Point mutations in a minibinder against a MarR family transcriptional regulator

The target is a MarR family transcriptional regulator from Actinomycetes.

Target sequence: MEKPSPQLPQSSAHPHDAHAHNSTEARWLSADEQAAWLSLWTTTVWLPTRLDQQMRRDAGLSLVEYHSLSQIDMSPERTLRLSELASVTNMSLSHLSRVVTRLEKAGLLRREPDPSDGRSTLAILTDAGHDRVVAAAPGHVEAVRTYVFDRLDAKQKDALGDALGPIAEALHPARIARL

Starting binder sequence: MTLQEAFVQLLDEVTAAFPSLVASESTSLMKKYQEFMGKLESLQAGAKNLWDPDNPDPEKEAEARKQLQALAEEFEAFKKELAEAVKKAEEANQ

A model of the two together, with the target as the first chain:
């Protein structure tokens, strides 16, 4: 039976070589990697902010509210447990509870006890909630095109997908079907 | 100026300095820049909920403003070092 190695092979100029020499210096980024990281991190700061501004202006919803309603709309019977909704939207239950309360007051969803598990709460999309998602989706897609894809040529679009796919998989992405 | 606006202003300065950093060819300044980026990322992560006007926290906001001001001062010092390094690099190419 093979024992697991206590440490990974040390960094070197030749990744396939095992060396006794350990670098104590951080694995600093190259200039090209730093440029890419700066662009990526800047995008993560600004893209959600710009999409949220667009969604509030055009549909009267925050981006988080739109994504929450959209997730429920795509679910069987337009219903999700609150714990499942929190998971797919990457929100704490306390944050999600505040979002759901606002949406319920607006008549876009309702809450019910889960009949199969009385400790669980279901979020159920109303017809008004569905209509709001359908009405908001075209403007959201246009914003995504404006902020991201209109800046890229076809080769860059392909490279973006190829690069982000493995990264998103490693981060264990939630079920977000409409982005 | 809001906390978010001040953060954005610093991020814009940090971004704008990068071409000069590449031109300086300085490995030590590249490391300092990457260390500074880590501090800026940590500040943004710790202050994330402070951007929301519907959930104000004045004490946490004041601490974040103090940290942001200290980072802005650190970056001003970095820009001085960078300007000297670029000047040296340009003189070496003449």

All structures and effects on binding described here come from computed models of the complex, not from measurements.

Leu40Arg, in helix 2 of the binder, scores far below the starting design. The leucine rests against target Trp41, while the arginine variant cannot be placed on the target with confidence. Putting a charge into a hydrophobic contact is the likely problem.

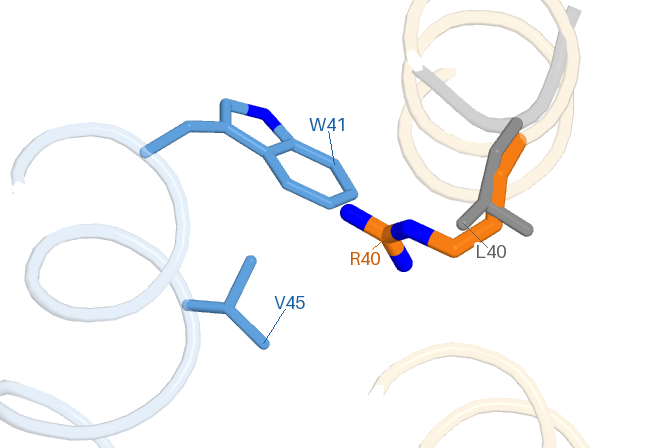
Leu40Arg overlaid on the earlier pose near target Trp41 and Val45, with the old side chain in gray, the new one in orange and target residues in blue. Each close-up shows one of several predicted models, with close polar atoms joined by dashes; only those that persist from model to model count as bonds in the text.

Lys31Glu, also in helix 2, is a poorer predicted binder than the start. The lysine forms a salt bridge with target Glu25 and lies against target Trp28. Reversing its charge presumably turns attraction to Glu25 into repulsion, although the variant has no reliable pose in which to check this.

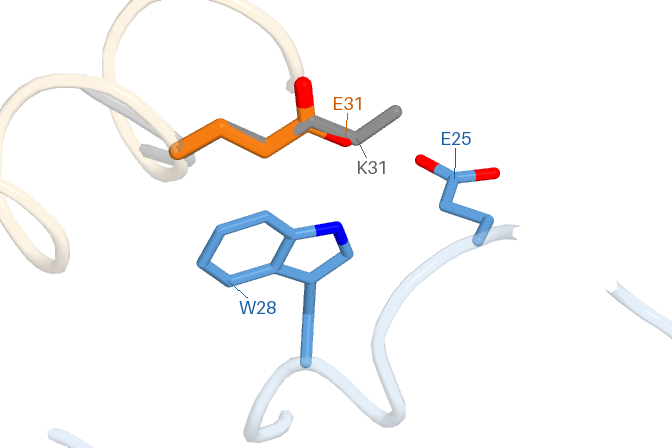
Lys31Glu superimposed on the earlier pose, with target Glu25 and Trp28.

With Tyr33Met in helix 2, the modelled interaction gets weaker. The tyrosine leans on target Gln34, and with methionine the binding mode becomes uncertain. A flexible chain may be a poor substitute for the broad, rigid face of a ring.

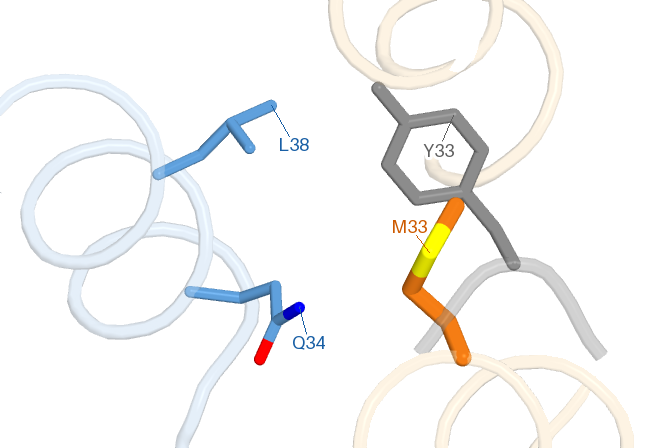
Tyr33Met beside target Gln34 and Leu38.

Leu11Ser, in helix 1, is strongly disfavored by the calculation. Like binder Leu40, this leucine contacts target Trp41, and no dependable complex emerges once it is replaced. Serine is probably too small and polar to cover the indole ring. The starting design remains the current lead.

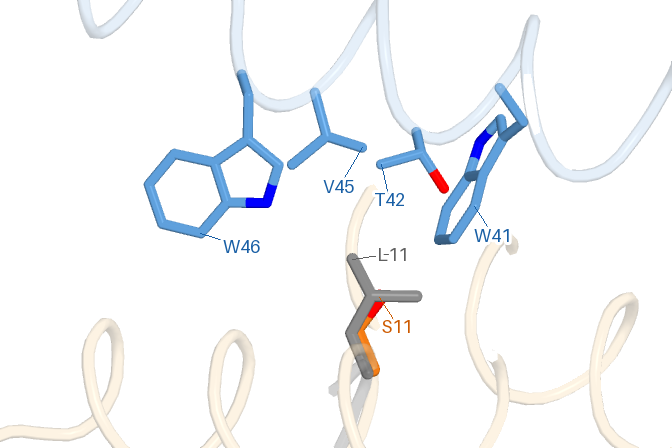
Leu11Ser placed on the earlier pose, among target Trp41, Thr42, Val45 and Trp46.

Val8Leu, in helix 1, scores above the start and becomes the current lead. Both side chains sit against target Trp46, but leucine reaches farther and may fill the space more snugly. Contacts also appear elsewhere: binder Leu11 meets target Val45, and binder Gln4 and Asn55 hydrogen bond to target Thr49 and Arg98, respectively. Some of the gain may therefore come from how the whole binder settles.

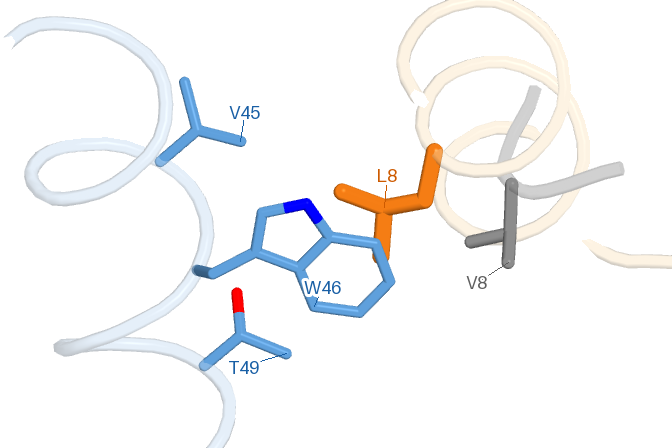
Val8Leu with target Val45, Trp46 and Thr49.

Adding Val22Trp in helix 1 is expected to give a weaker binder than the current lead. The valine has no consistent contact with the target. Tryptophan reaches target Pro48 and Val64, but does so with the binder in a different pose. New hydrophobic contacts need not help if they come at the expense of the existing arrangement.

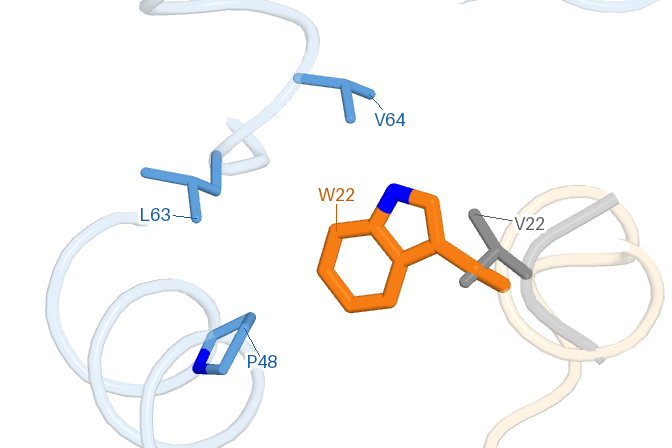
Val22Trp near target Pro48, Leu63 and Val64, with the old binder overlaid on the new pose.

The calculation favors Asn49Asp in helix 2, and it joins Val8Leu in the current lead. Whereas the asparagine has no regular partner on the target, aspartate hydrogen bonds to target Ser92 and His95 and also nestles against that histidine. The side chains are almost the same size, so the benefit plausibly comes from the charged carboxylate, a stronger hydrogen bond acceptor than the amide.

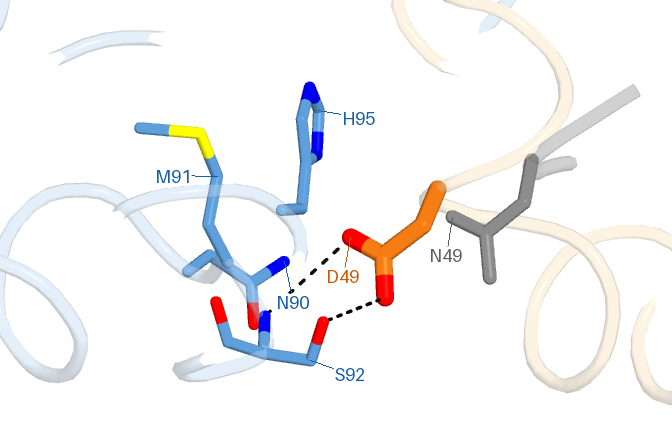
Asn49Asp beside target Asn90, Met91, Ser92 and His95.

Leu8Phe scores below the current lead, so leucine stays. The ring keeps leucine's contact with target Trp46 and adds target Val45 and Thr49. Farther away, however, packing is lost between binder Met30 and target Ala31, and between binder Asn55 and target Arg98. Taken with the valine result, this suggests a size optimum: leucine fills the site, while phenylalanine may nudge other parts of the binder out of place.

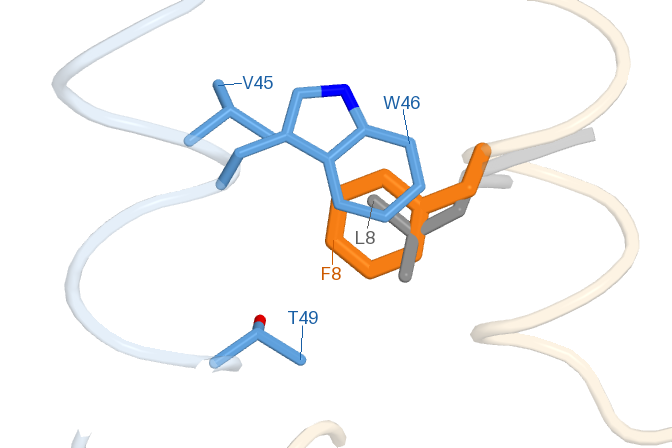
Leu8Phe with target Val45, Trp46 and Thr49.

Asp49Tyr makes the modelled interaction much weaker. The aspartate's hydrogen bonds to target Ser92 and His95 disappear, and tyrosine finds no lasting contact in return. Binder Asp52 also loses its hold on His95. A close approach of like charges, binder Asp54 and target Glu65, goes away but evidently does not compensate. This polar patch seems to suit a compact acid better than either an amide or a bulky ring.

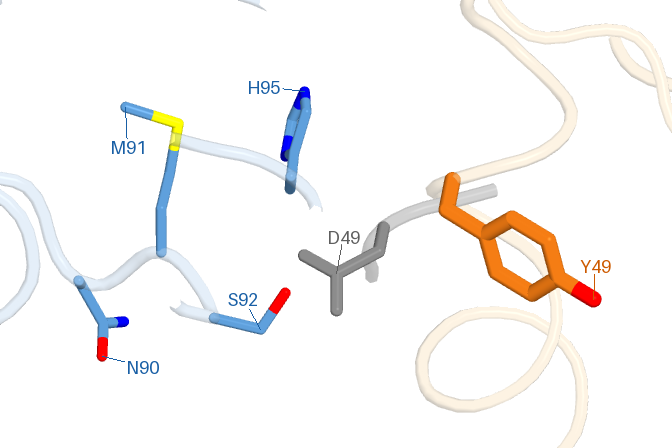
Asp49Tyr beside target Asn90, Met91, Ser92 and His95.

Asp52Glu, in the loop after helix 2, is a far poorer predicted binder than the current lead. Either acid forms a salt bridge with target Arg56, but only aspartate also touches and hydrogen bonds to target His95. With glutamate, binder Asp49 loses its contacts with target Ser92 and His95 too. An extra methylene group apparently upsets the local network even though the charge is conserved.

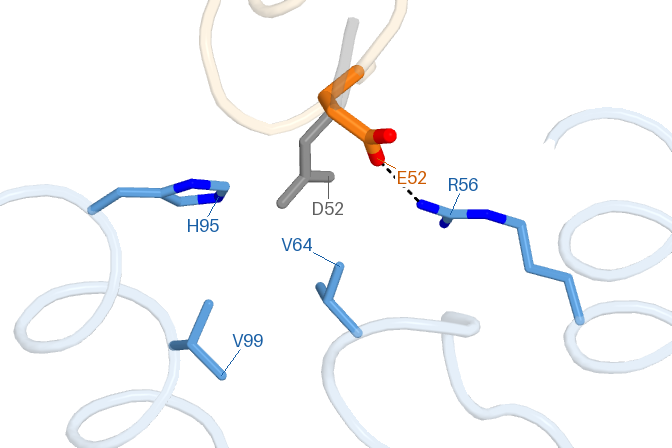
Asp52Glu among target Arg56, Val64, His95 and Val99.

Phe7Leu, in helix 1, scores far below the current lead. The phenylalanine lies against target Trp41, and the leucine variant yields no trustworthy pose. Hydrophobicity alone seems insufficient here, and the size or flat shape of the ring probably matters.

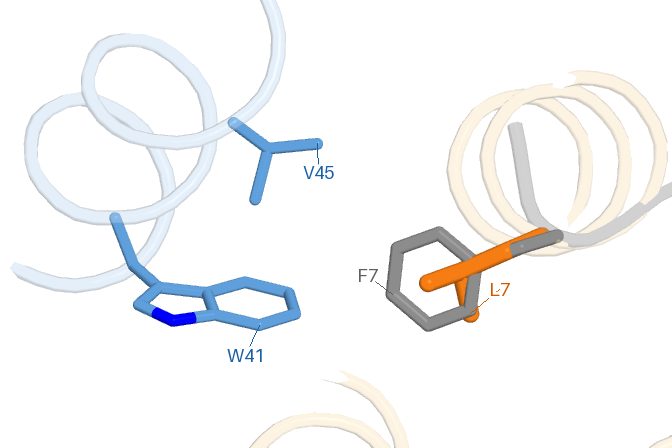
Phe7Leu overlaid on the earlier pose, with target Trp41 and Val45.

Leu43Phe, in helix 2, leaves the modelled interaction essentially unchanged and is not carried forward. Neither side chain engages the target consistently, which may explain the tolerance. Binder Asn55 stops packing against target Arg98, and binder Asp54 is no longer close to the like-charged target Glu65. These changes may be minor or may offset each other.

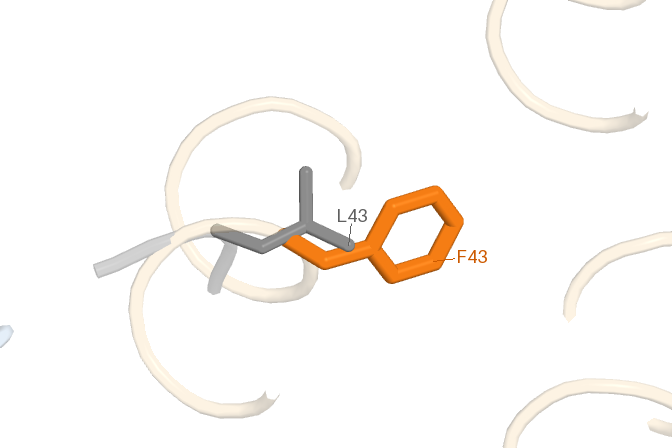
Leu43Phe, with no target residue near enough to be shown.

The calculation heavily disfavors Asp12Ile in helix 1. The aspartate only grazes target Trp46, whereas the isoleucine variant adopts another pose, in which the new side chain brushes target Trp28. Such marginal contacts do not explain so large an effect.

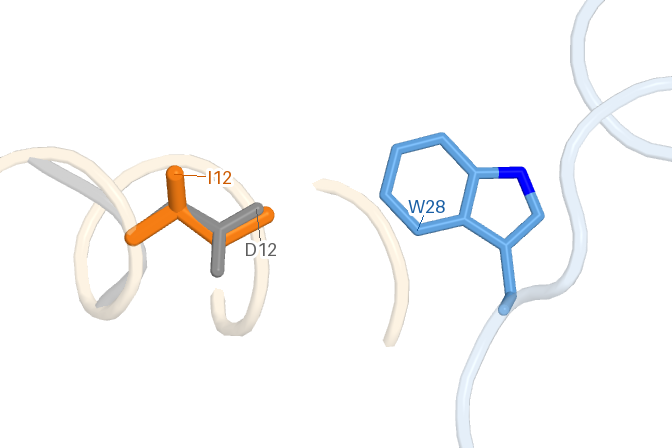
Asp12Ile and target Trp28, with the old binder superimposed on the new pose.

Gln34Lys, in helix 2, is expected to be a much weaker binder. The binder's glutamine fits against target Trp28, Leu29 and Gln34 and hydrogen bonds to the Leu29 backbone. With lysine, the prediction settles on no convincing complex. A charged amine probably cannot reproduce the fit and hydrogen bond geometry of the neutral amide.

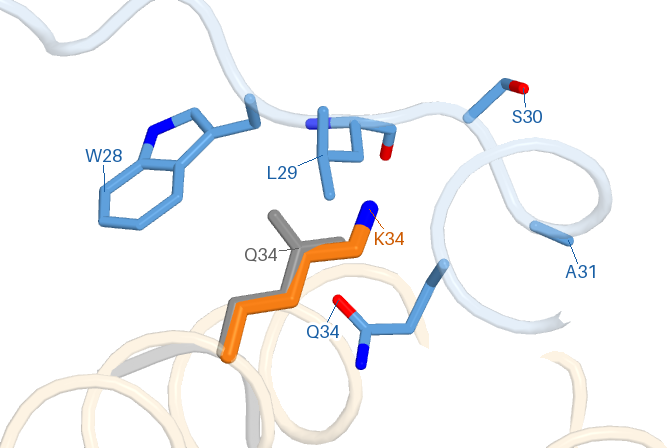
Binder mutation Gln34Lys on the earlier pose, with target Trp28, Leu29, Ser30, Ala31 and Gln34.

With Tyr33Thr, the variant scores far below the current lead. The tyrosine that rests on target Gln34 is gone, and the binder's placement is again uncertain. Methionine and threonine both lack the ring, which suggests that it matters. Threonine is also short and branched near the backbone, a shape that tends to suit helices poorly.

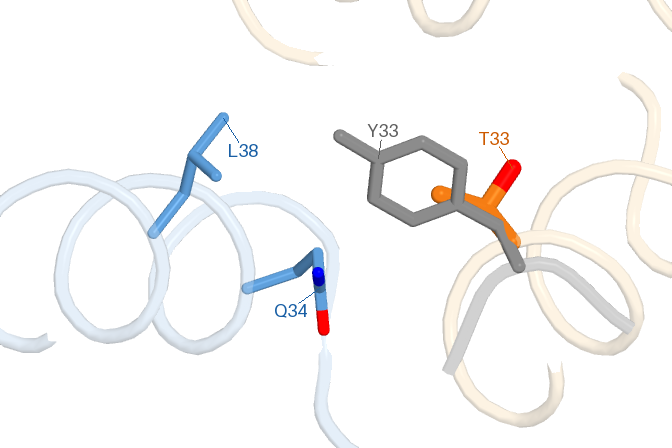
Tyr33Thr beside target Gln34 and Leu38.

With Gln44His in helix 2, the modelled interaction gets stronger, and the current lead now carries it alongside Val8Leu/Asn49Asp. Glutamine contacts target Trp41, and histidine retains that contact while extending to target Val45. Binder Lys48 also gains a hydrogen bond to target Asn90. The imidazole ring may cover this hydrophobic surface better while remaining polar enough to face solvent.

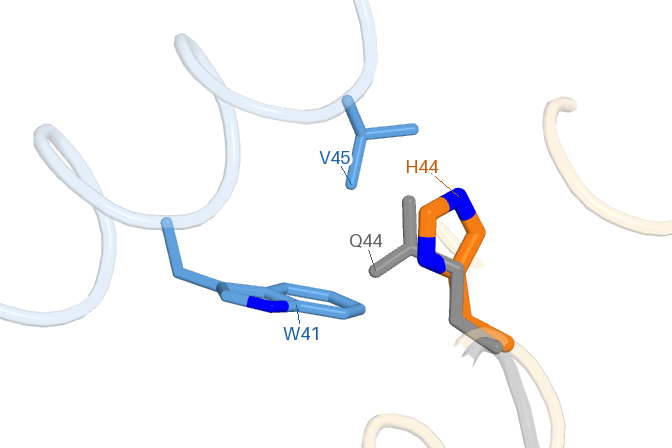
Gln44His with target Trp41 and Val45.

Gln34Tyr is a far poorer predicted binder than this new lead. Tyrosine still touches target Trp28 and Leu29, but it lacks the glutamine's hydrogen bond to the Leu29 backbone and its contact with target Gln34. Binder Glu35 also comes away from Trp28. Together with the lysine result, this points to a site that depends on glutamine's particular shape and hydrogen bonding.

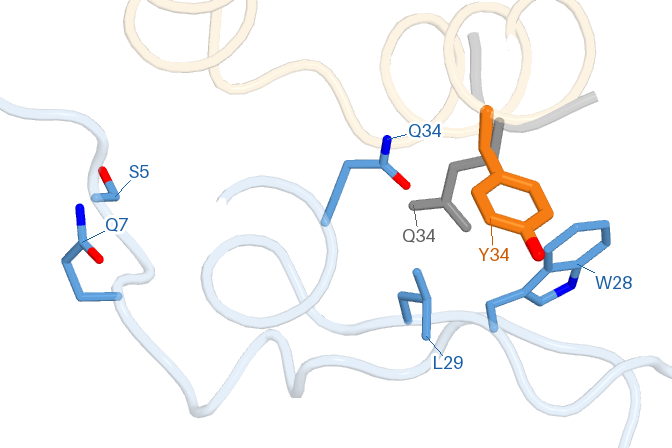
Binder mutation Gln34Tyr with target residues including Trp28, Leu29 and Gln34.

Asp12Asn is disfavored relative to the current lead. Both side chains make only glancing contact with target Trp46, so the contacts offer no explanation. Since asparagine and isoleucine each remove a negative charge, that charge may matter indirectly, perhaps within the binder's own helix.

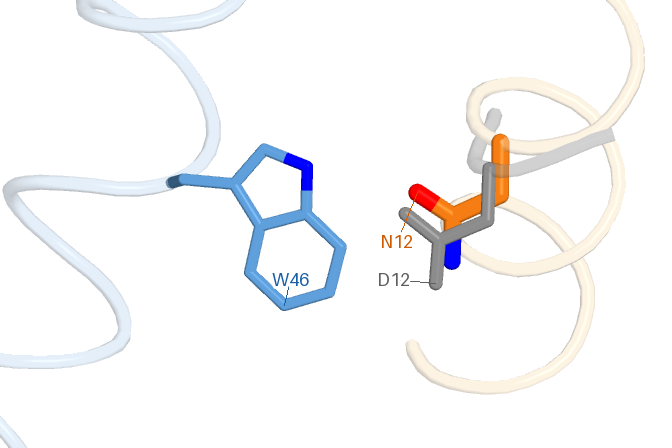
Asp12Asn near target Trp46.

The best design overall is Val8Leu/Gln44His/Asn49Asp. It scores far above the starting design, and its interface is predicted with confidence.

Final binder sequence: MTLQEAFLQLLDEVTAAFPSLVASESTSLMKKYQEFMGKLESLHAGAKDLWDPDNPDPEKEAEARKQLQALAEEFEAFKKELAEAVKKAEEANQ

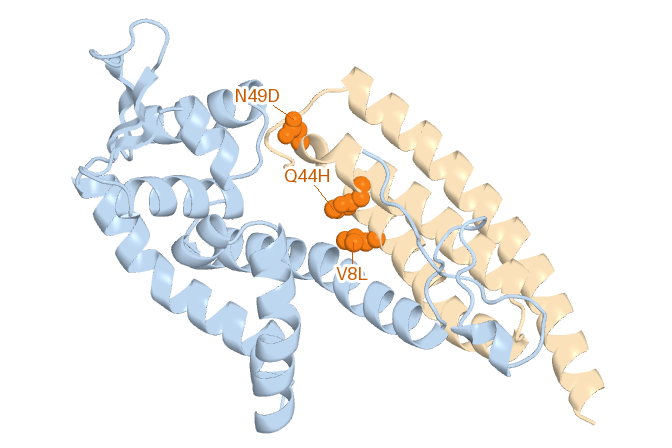
The whole final complex, with the target in pale blue, the binder in pale orange and the side chains of Val8Leu/Gln44His/Asn49Asp as orange spheres.

For this target, the predictions favor a binder that covers the hydrophobic helix face around target Trp41. Binder Phe7, Leu11, Met37, Leu40, Glu41 and His44 all gather on that tryptophan. Among the residues compared, the preferences are an aromatic ring at binder position 7, leucines at 11 and 40, and histidine at 44. At binder position 8, facing target Trp46, leucine is preferred to both a smaller and a larger side chain.

On one side of this core, the models favor binder Lys31 for its salt bridge to target Glu25, the ring of binder Tyr33 against target Gln34, and binder Gln34 for its hydrogen bond to the backbone of target Leu29. On the other side they favor short acids, with binder Asp49 engaging target Ser92 and His95, and binder Asp52 engaging target Arg56 and His95. Aspartate is also preferred at binder position 12, for unclear reasons.

The calculations argue against putting arginine or serine in place of the leucines around target Trp41, reversing the charge at binder position 31, removing the rings at 7 and 33, or replacing the glutamine at 34. They also disfavor a bulky ring at binder position 8, 22 or 49 and a longer acid at 52. The mutations they favor are modest changes in size or chemistry that add contacts while preserving those already in place.